# Shaping a minibinder for a DUF2283 protein

The target was a DUF2283 domain-containing protein from Bacteroidota, possibly just one domain of it, and the binder was a 93-residue minibinder. All structures and outcomes here were predicted, and none came from an experiment.

Target sequence: MHIIAFMKQPKNRMDTIKITYDNLGNTLDIWFTKPTNDIICDDLENEMIVKRDKSGNILGIEVLNYVKNKQTNVESLPVELSLIHR

Starting binder: MSVLYQLNIYPGEGKSGIYNLVRTEDGEQIQAIFKFDKDGNLESLKMTDKENLKEFVEEVLKHAIKVLSRYPLSDEELEEIVEKIRKAVKEVL

Predicted complex (target, then binder):
Amino acid sequence: MHIIAFMKQPKNRMDTIKITYDNLGNTLDIWFTKPTNDIICDDLENEMIVKRDKSGNILGIEVLNYVKNKQTNVESLPVELSLIHR
Amino acid sequence: MSVLYQLNIYPGEGKSGIYNLVRTEDGEQIQAIFKFDKDGNLESLKMTDKENLKEFVEEVLKHAIKVLSRYPLSDEELEEIVEKIRKAVKEVL
Repeated sequence: MHIIAFMKQPKNRMDTIKITYDNLGNTLDIWFTKPTNDIICDDLENEMIVKRDKSGNILGIEVLNYVKNKQTNVESLPVELSLIHR
Repeated sequence: MSVLYQLNIYPGEGKSGIYNLVRTEDGEQIQAIFKFDKDGNLESLKMTDKENLKEFVEEVLKHAIKVLSRYPLSDEELEEIVEKIRKAVKEVL
């Protein structure tokens, strides 16, 4: 039997963006790729942490102290998503 | 009524890293953010309340080591970070 090789056009694939708010830490964590512990972190002023791979690509960011003057736990995570078509 | 403690660990290149100590009491938070350079020296410290830095840090380290670590670390790695933080507190005081 012949094995049929598939020639596919390149696809525009977007990784899932994962957004997590942690009430205990008051942190907003955003991953542009699948989360991984194999990262190098650095400070980006204003209490922001960039998470990079060893090649320097940005994999995610984490914002510390995200809700200012937090008094109670946040009950919902408001996010607005849009895709602009031309 | 509850009090929760977190030690958030963000390792960087070499001996660098960012360590965020958080105490949450009834939704109110006090934080200290320690940034270390590649040589392991304290580069900056930012805290929401400076009056009780040593007391705050020891309170968080005592409880957070038993409650929450963001990244899987060996006991030795965690002890090293704890000692870095304690040394930095002593140097600031």

The starting design met the target mainly through its strands. On the first, binder L4 and Q6 lay against target L24, Y10 sat among target C41, I49, E62 and L64, and P11 made a backbone hydrogen bond with target C41. Binder K35, K46 and R70 formed salt bridges with target D42, E47 and E62, respectively.

A script chose the swaps, and each trial was compared with the parent, the best design up to that point.

## Trial 1: positions 33, 46 and 71

The swaps were I to V at position 33, K to N at 46 and Y to E at 71. I33 had rested on target E47 and L64, K46 had paired with target E47, and Y71 had touched target N37. The prediction was a loss of affinity. The variant had no reliable placement, and the blame could not be divided among the swaps.

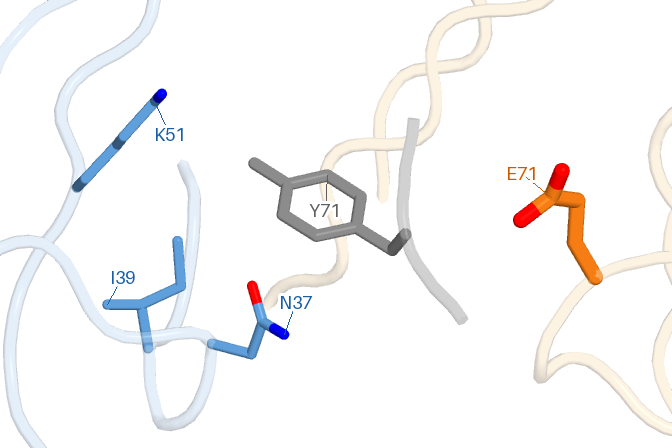
Y to E at position 71, overlaid on the parent's pose near target N37, I39 and K51, with the old side chain gray, the new one orange and target residues blue. In every panel, a dashed line is a polar contact in that particular model; the description keeps to bonds found in a majority of the models.

## Trial 2: position 28

E to F at position 28 replaced an acid that only grazed target K70 and Q71. Predicted affinity fell far below the parent's, with no trustworthy pose. An aromatic ring may be unwelcome in these polar surroundings, but such light contacts don't explain so large a drop.

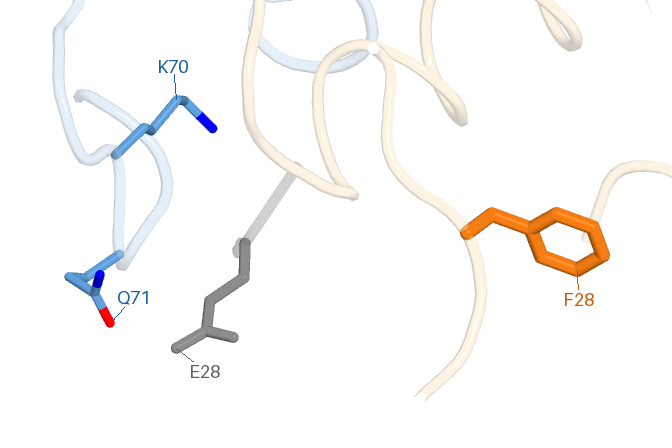
E to F at position 28, overlaid on the parent's pose beside target K70 and Q71.

## Trial 3: position 31

Q to L at position 31 changed a residue lying against target N65. It made the binder much less sticky in the model, and its placement became uncertain. Leucine's side chain cannot hydrogen bond, so it may be a poor neighbor for the target's asparagine.

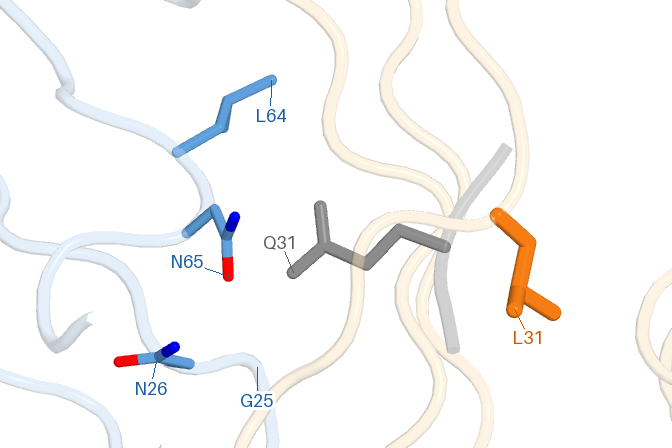
Q to L at position 31, overlaid on the parent's pose near target G25, N26, L64 and N65.

## Trial 4: position 10

Next came Y to I at position 10. The tyrosine had nestled among target C41, I49, E62 and L64, hydrogen bonding to E62. Binding was expected to be much weaker, and no dependable pose emerged. Isoleucine probably lacked the ring's reach and flat surface, as well as its hydroxyl.

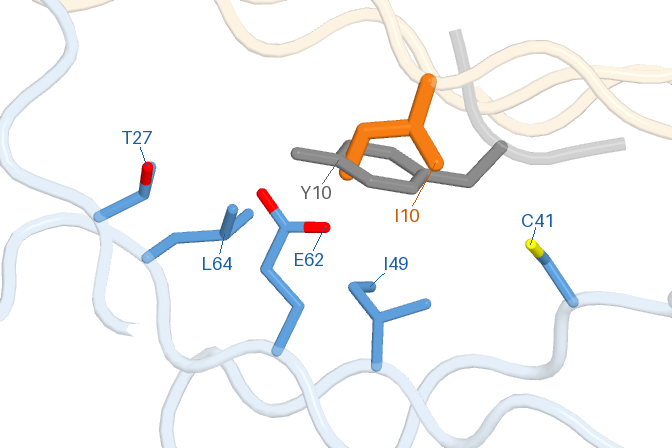
Y to I at position 10, with target T27, C41, I49, E62 and L64.

## Trial 5: positions 13, 18 and 46

This trial combined E to D at position 13, I to K at 18 and K to R at 46. E13 had touched target I40, I18 had covered target D42, D43 and I49, and K46 had paired with target E47. The predicted result was a large loss of affinity, without a credible pose. Lysine might have disrupted the packing on target I49, though it was never tested alone.

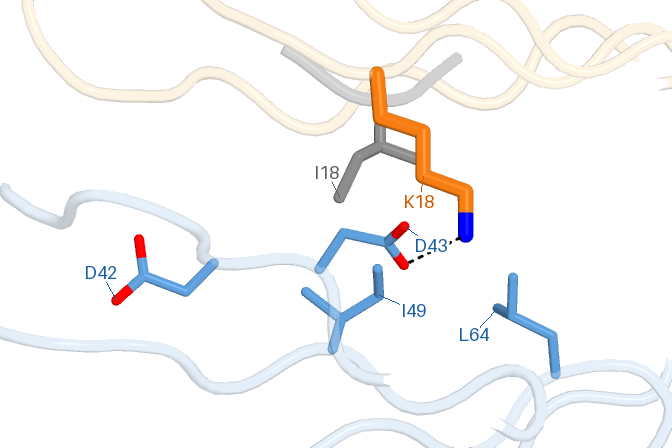
I to K at position 18, with target D42, D43, I49 and L64.

## Trial 6: positions 13, 20 and 46

E to D at position 13 came with N to I at 20 and K to L at 46. The old residues had contacted target I40, L64 and E47, respectively. Computed affinity stood below the parent's, and the pose was unresolved. Leucine could not keep the salt bridge to target E47, which was one possible cause among several.

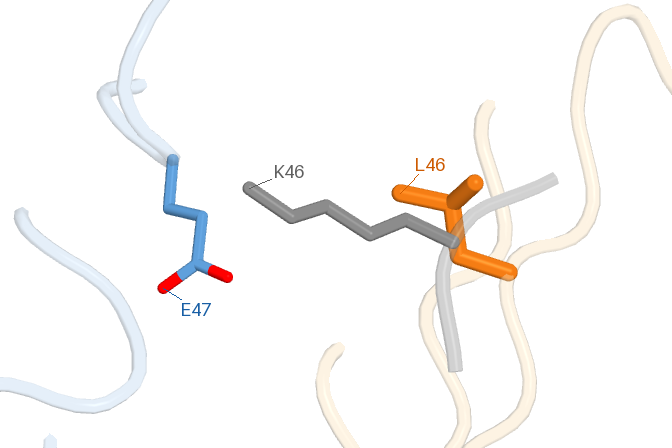
K to L at position 46, overlaid on the parent's pose beside target E47.

## Trial 7: positions 20, 31 and 33

The swaps were N to Q at position 20, Q to L at 31 and I to V at 33. N20 had touched target L64, Q31 target N65, and I33 target E47 and L64. Together they left the binder far less sticky in the model, with no clear placement. Leucine at 31 had done similar damage alone in trial 3 and could have been enough here.

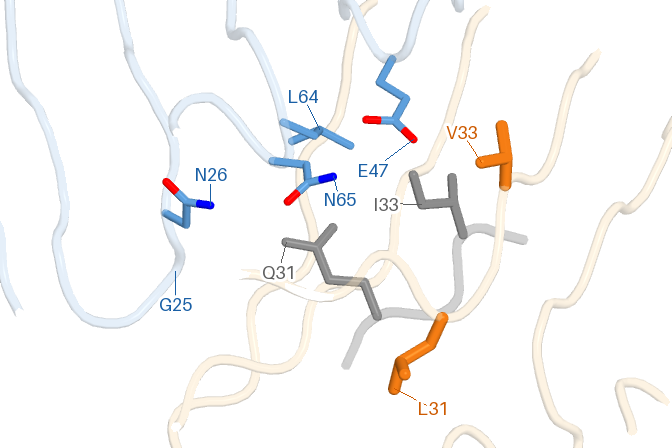
Q to L at position 31 and I to V at 33, overlaid on the parent's pose near target G25, N26, E47, L64 and N65.

## Trial 8: position 6

Q to R at position 6 replaced a glutamine that leaned on target L24 and hydrogen bonded to the backbone of target G25. Binding was predicted to tighten, and this variant became the parent.

R6 lay along target L24 and G25 and formed a salt bridge with target D22. Binder V22 also gained contact with target G25, and binder Q29 bonded to the backbone of target N23. Arginine's slender chain and charged tip probably suited a leucine with an acid nearby.

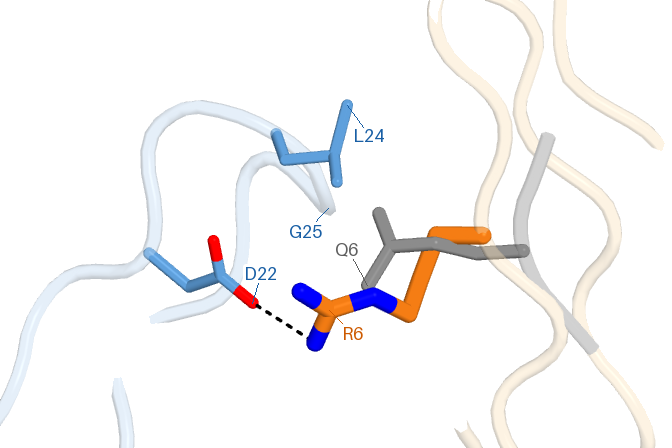
Q to R at position 6, with target D22, L24 and G25.

## Trial 9: positions 10, 31 and 69

Y to F at position 10 joined Q to F at 31 and S to T at 69. Y10 had filled its site beside target E62, Q31 had touched target N65, and S69 had no lasting contact. The model predicted a large loss of affinity and gave no reliable pose. Both phenylalanines removed polar groups from the interface, but their effects could not be separated.

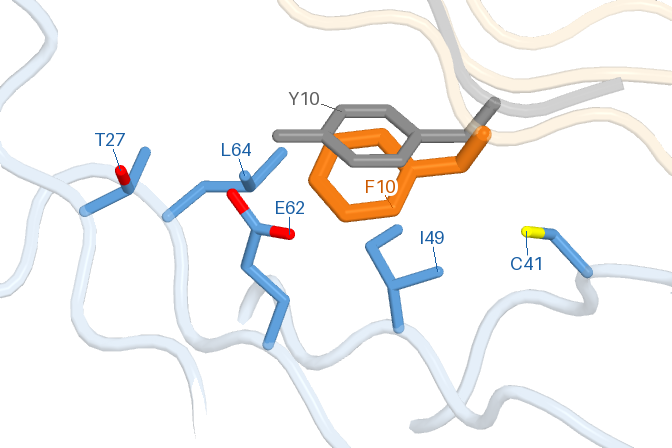
Y to F at position 10, overlaid on the parent's pose near target T27, C41, I49, E62 and L64.

## Trial 10: position 20

N to R at position 20 changed a residue resting on target L64. Predicted affinity rose above the parent's, so the swap was carried forward alongside R6.

R20 still lay on target L64 and added hydrogen bonds to target N65 and the backbone of target G25. Binder K35 picked up a salt bridge with target D42, while binder Y10 left target L64 and the new contacts of binder V22 and Q29 disappeared. Arginine likely helped by reaching polar partners beyond asparagine's range.

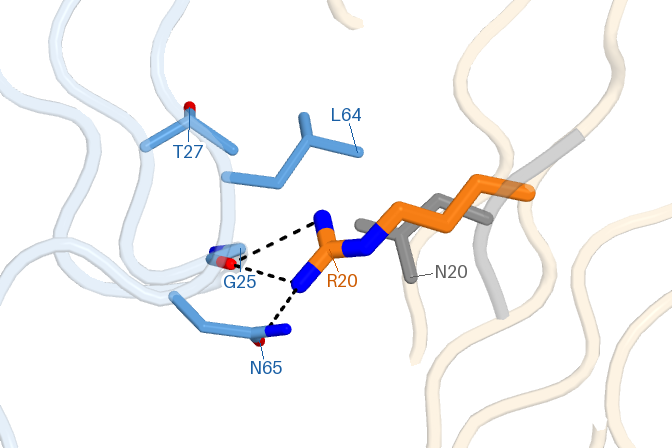
N to R at position 20, with target G25, T27, L64 and N65.

## Trial 11: positions 6, 13 and 70

The swaps were R to I at position 6, E to D at 13 and R to F at 70. R6 had contacted target D22 and L24, and E13 target I40. R70 had formed salt bridges with target D22, D29 and E62 and a hydrogen bond with target T27. The modelled binder was about as sticky as before, and the parent stayed.

I6 kept target L24, D13 kept target I40, and F70 only brushed target W31. The contacts don't explain why losing the salt bridges cost so little, but those bridges were apparently dispensable in this combination.

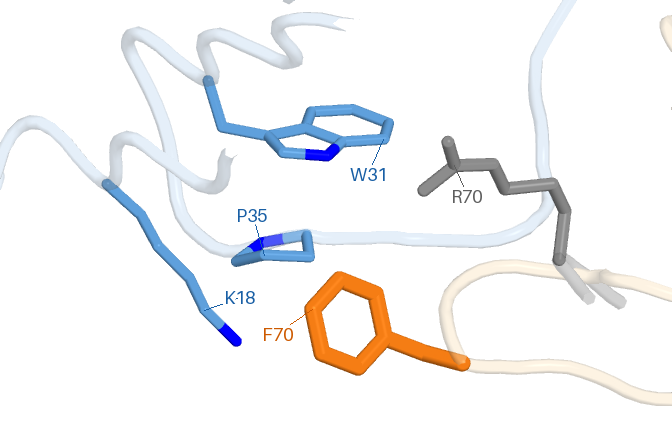
R to F at position 70, with the old binder overlaid on the new pose near target K18, W31 and P35.

## Trial 12: position 10

Y to R at position 10 replaced the ring that sat on target C41, I49 and E62 and hydrogen bonded to E62. Binding was expected to be far weaker, with no convincing placement. Although arginine could in principle pair with that glutamate, a flexible, charged chain probably fitted the partly greasy site poorly.

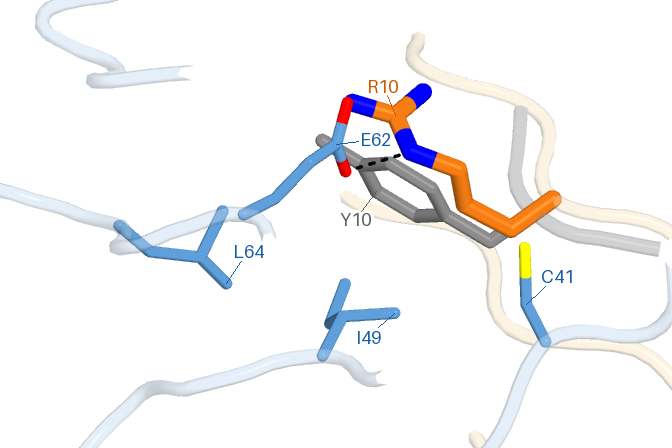
Y to R at position 10, with target C41, I49, E62 and L64.

## Trial 13: positions 10, 35 and 70

This trial made Y to F at position 10, K to M at 35 and R to S at 70. Y10 had hydrogen bonded to target E62, K35 had paired with target D42 and D43, and R70 had reached target D22, T27, D29 and E62. The prediction was a loss of affinity.

F10 occupied the tyrosine's site and touched target L64, but lacked the hydrogen bond. M35 merely rested on target D43, and S70 grazed target N37. A ring seemed enough to hold the site, while the combined loss of polar bonds may have caused the decline.

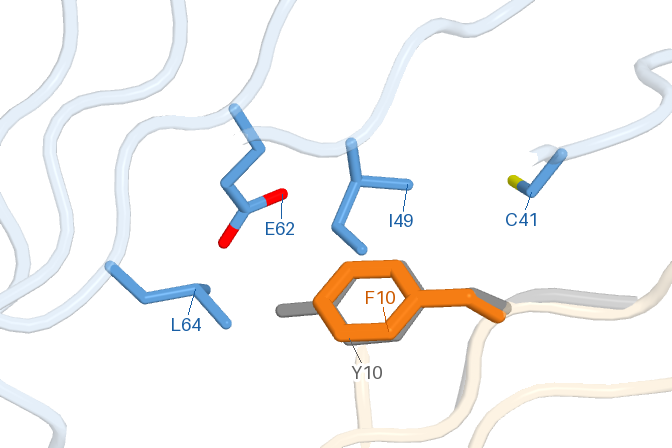
Y to F at position 10, with target C41, I49, E62 and L64.

## Trial 14: position 72

P to K at position 72 changed a loop residue in faint contact with target N37. Computed affinity stood about level with the parent's, and the swap was not kept. K72 found no steady partner, suggesting that little depended on this position.

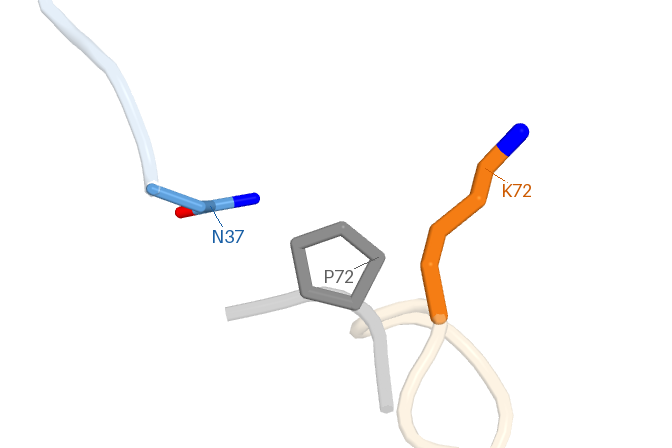
P to K at position 72, with target N37.

## Trial 15: positions 12, 24 and 47

The swaps were G to N at position 12, T to I at 24 and M to V at 47. G12 had skimmed target I40 and C41, T24 had skimmed target L24, and M47 had no steady contact. The model made this binder stickier, and all three swaps passed into the new parent.

N12 lay on target I40 and hydrogen bonded to the backbone of target C41. I24 settled against target N26 and K70, while V47 stayed out of contact. Binder V22 regained target G25, binder G27 made a backbone hydrogen bond with target K70, and binder Q29 bonded to target N26. Filling out loose contacts plausibly helped, though no swap was isolated.

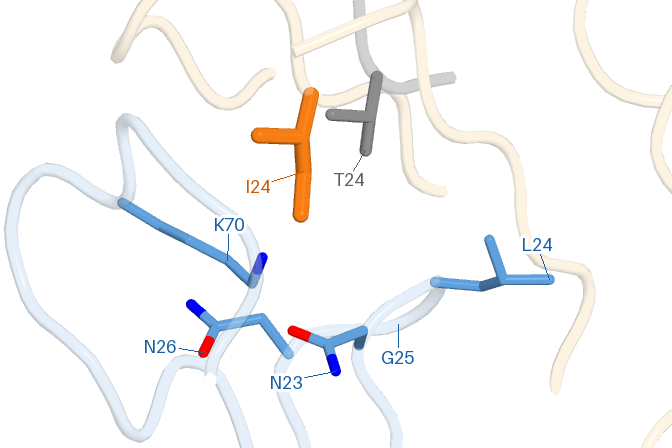
T to I at position 24, with target N23, L24, G25, N26 and K70.

## Trial 16: positions 29, 31 and 46

Q to P at position 29 came with Q to Y at 31 and K to Y at 46. Q29 had hydrogen bonded to target N26 and N65, Q31 had grazed target N65, and K46 had touched target N46. Binding was predicted to be much weaker, and the pose was uncertain. Proline could have distorted the strand and removed those bonds, but either tyrosine might also have contributed.

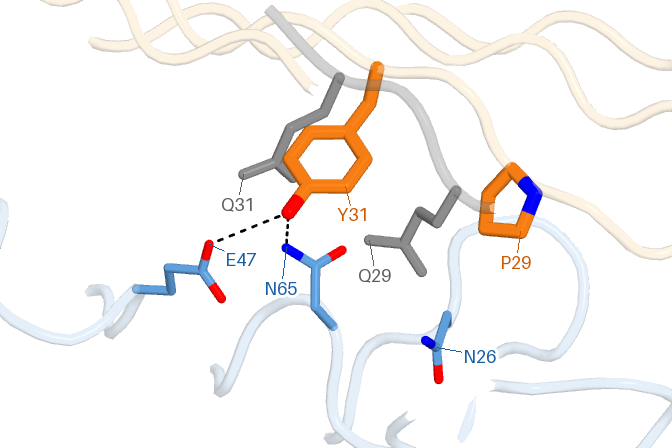
Q to Y at position 31 and Q to P at 29, with target N26, E47 and N65.

## Trial 17: position 6

R to Y at position 6 replaced the arginine that paired with target D22 and lay along target L24 and G25. The predicted outcome was a large loss of affinity.

Y6 kept both packing contacts and bonded to the backbone of target G25, but the salt bridge was gone. Despite some gains elsewhere, binder L4 lost target L24, binder P11 lost its backbone bond to target C41, and binder E13 lost target I40. Since isoleucine had been tolerated in trial 11, lost charge seems an incomplete explanation. The bulky ring may have shifted the first strand.

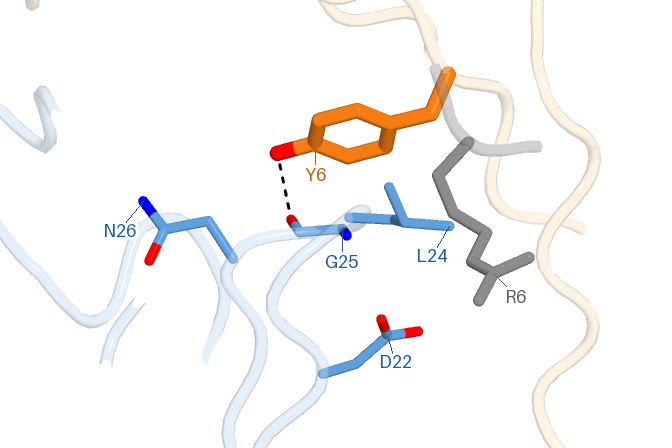
R to Y at position 6, with target D22, L24, G25 and N26.

## Trial 18: position 27

G to D at position 27 changed a loop residue whose backbone hydrogen bonded to that of target K70. Predicted affinity stayed about level, and the parent was retained. D27 touched target Q71 instead, while binder I18, I24 and I33 lost contact with target I49, K70 and N46, respectively. The contacts alone don't explain the even result.

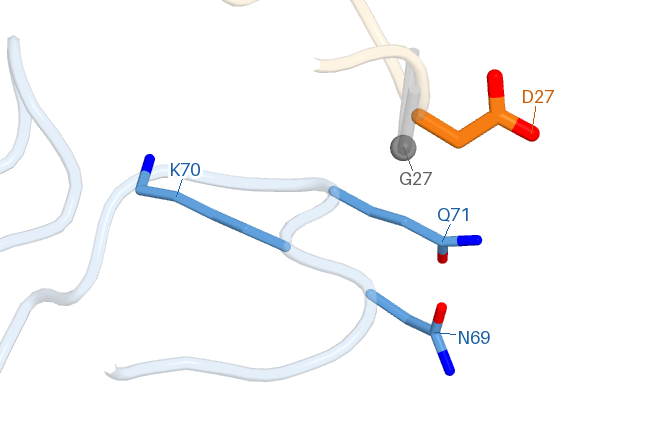
G to D at position 27, with target N69, K70 and Q71.

## The final design

The best design came from trial 15 and carried R6, N12, R20, I24 and V47. Its predicted binding was far better than the starting design's, and its interface was modelled with confidence.

Final binder: MSVLYRLNIYPNEGKSGIYRLVRIEDGEQIQAIFKFDKDGNLESLKVTDKENLKEFVEEVLKHAIKVLSRYPLSDEELEEIVEKIRKAVKEVL

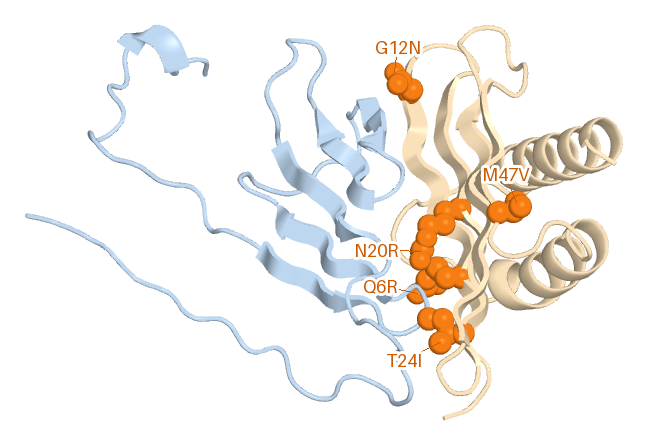
The whole final complex, with the target pale blue, the binder pale orange and side chains that differ from the start as orange spheres.

## What this target wants

The predictions favor tyrosine at binder position 10, with its ring on target C41 and I49 and its hydroxyl toward target E62. They favor arginine at 6, running past target L24 to D22, and at 20, crossing target L64 to bond with G25 and N65. N12 and I24, supported only as a group with V47, add contact around target I40 and N26.

The favored design also keeps binder P11's backbone bond to target C41, binder I18 on target I49, binder K35 paired with target D43, and binder Q29 bonded to target N26 and N65.

The predictions argue against isoleucine or arginine at binder position 10, tyrosine at 6, phenylalanine at 28 and leucine at 31. Every variant that replaced binder Q31 or K46 fared worse, although K46 was never changed alone. Binder loop positions 27 and 72 each tolerated a swap, with no predicted gain.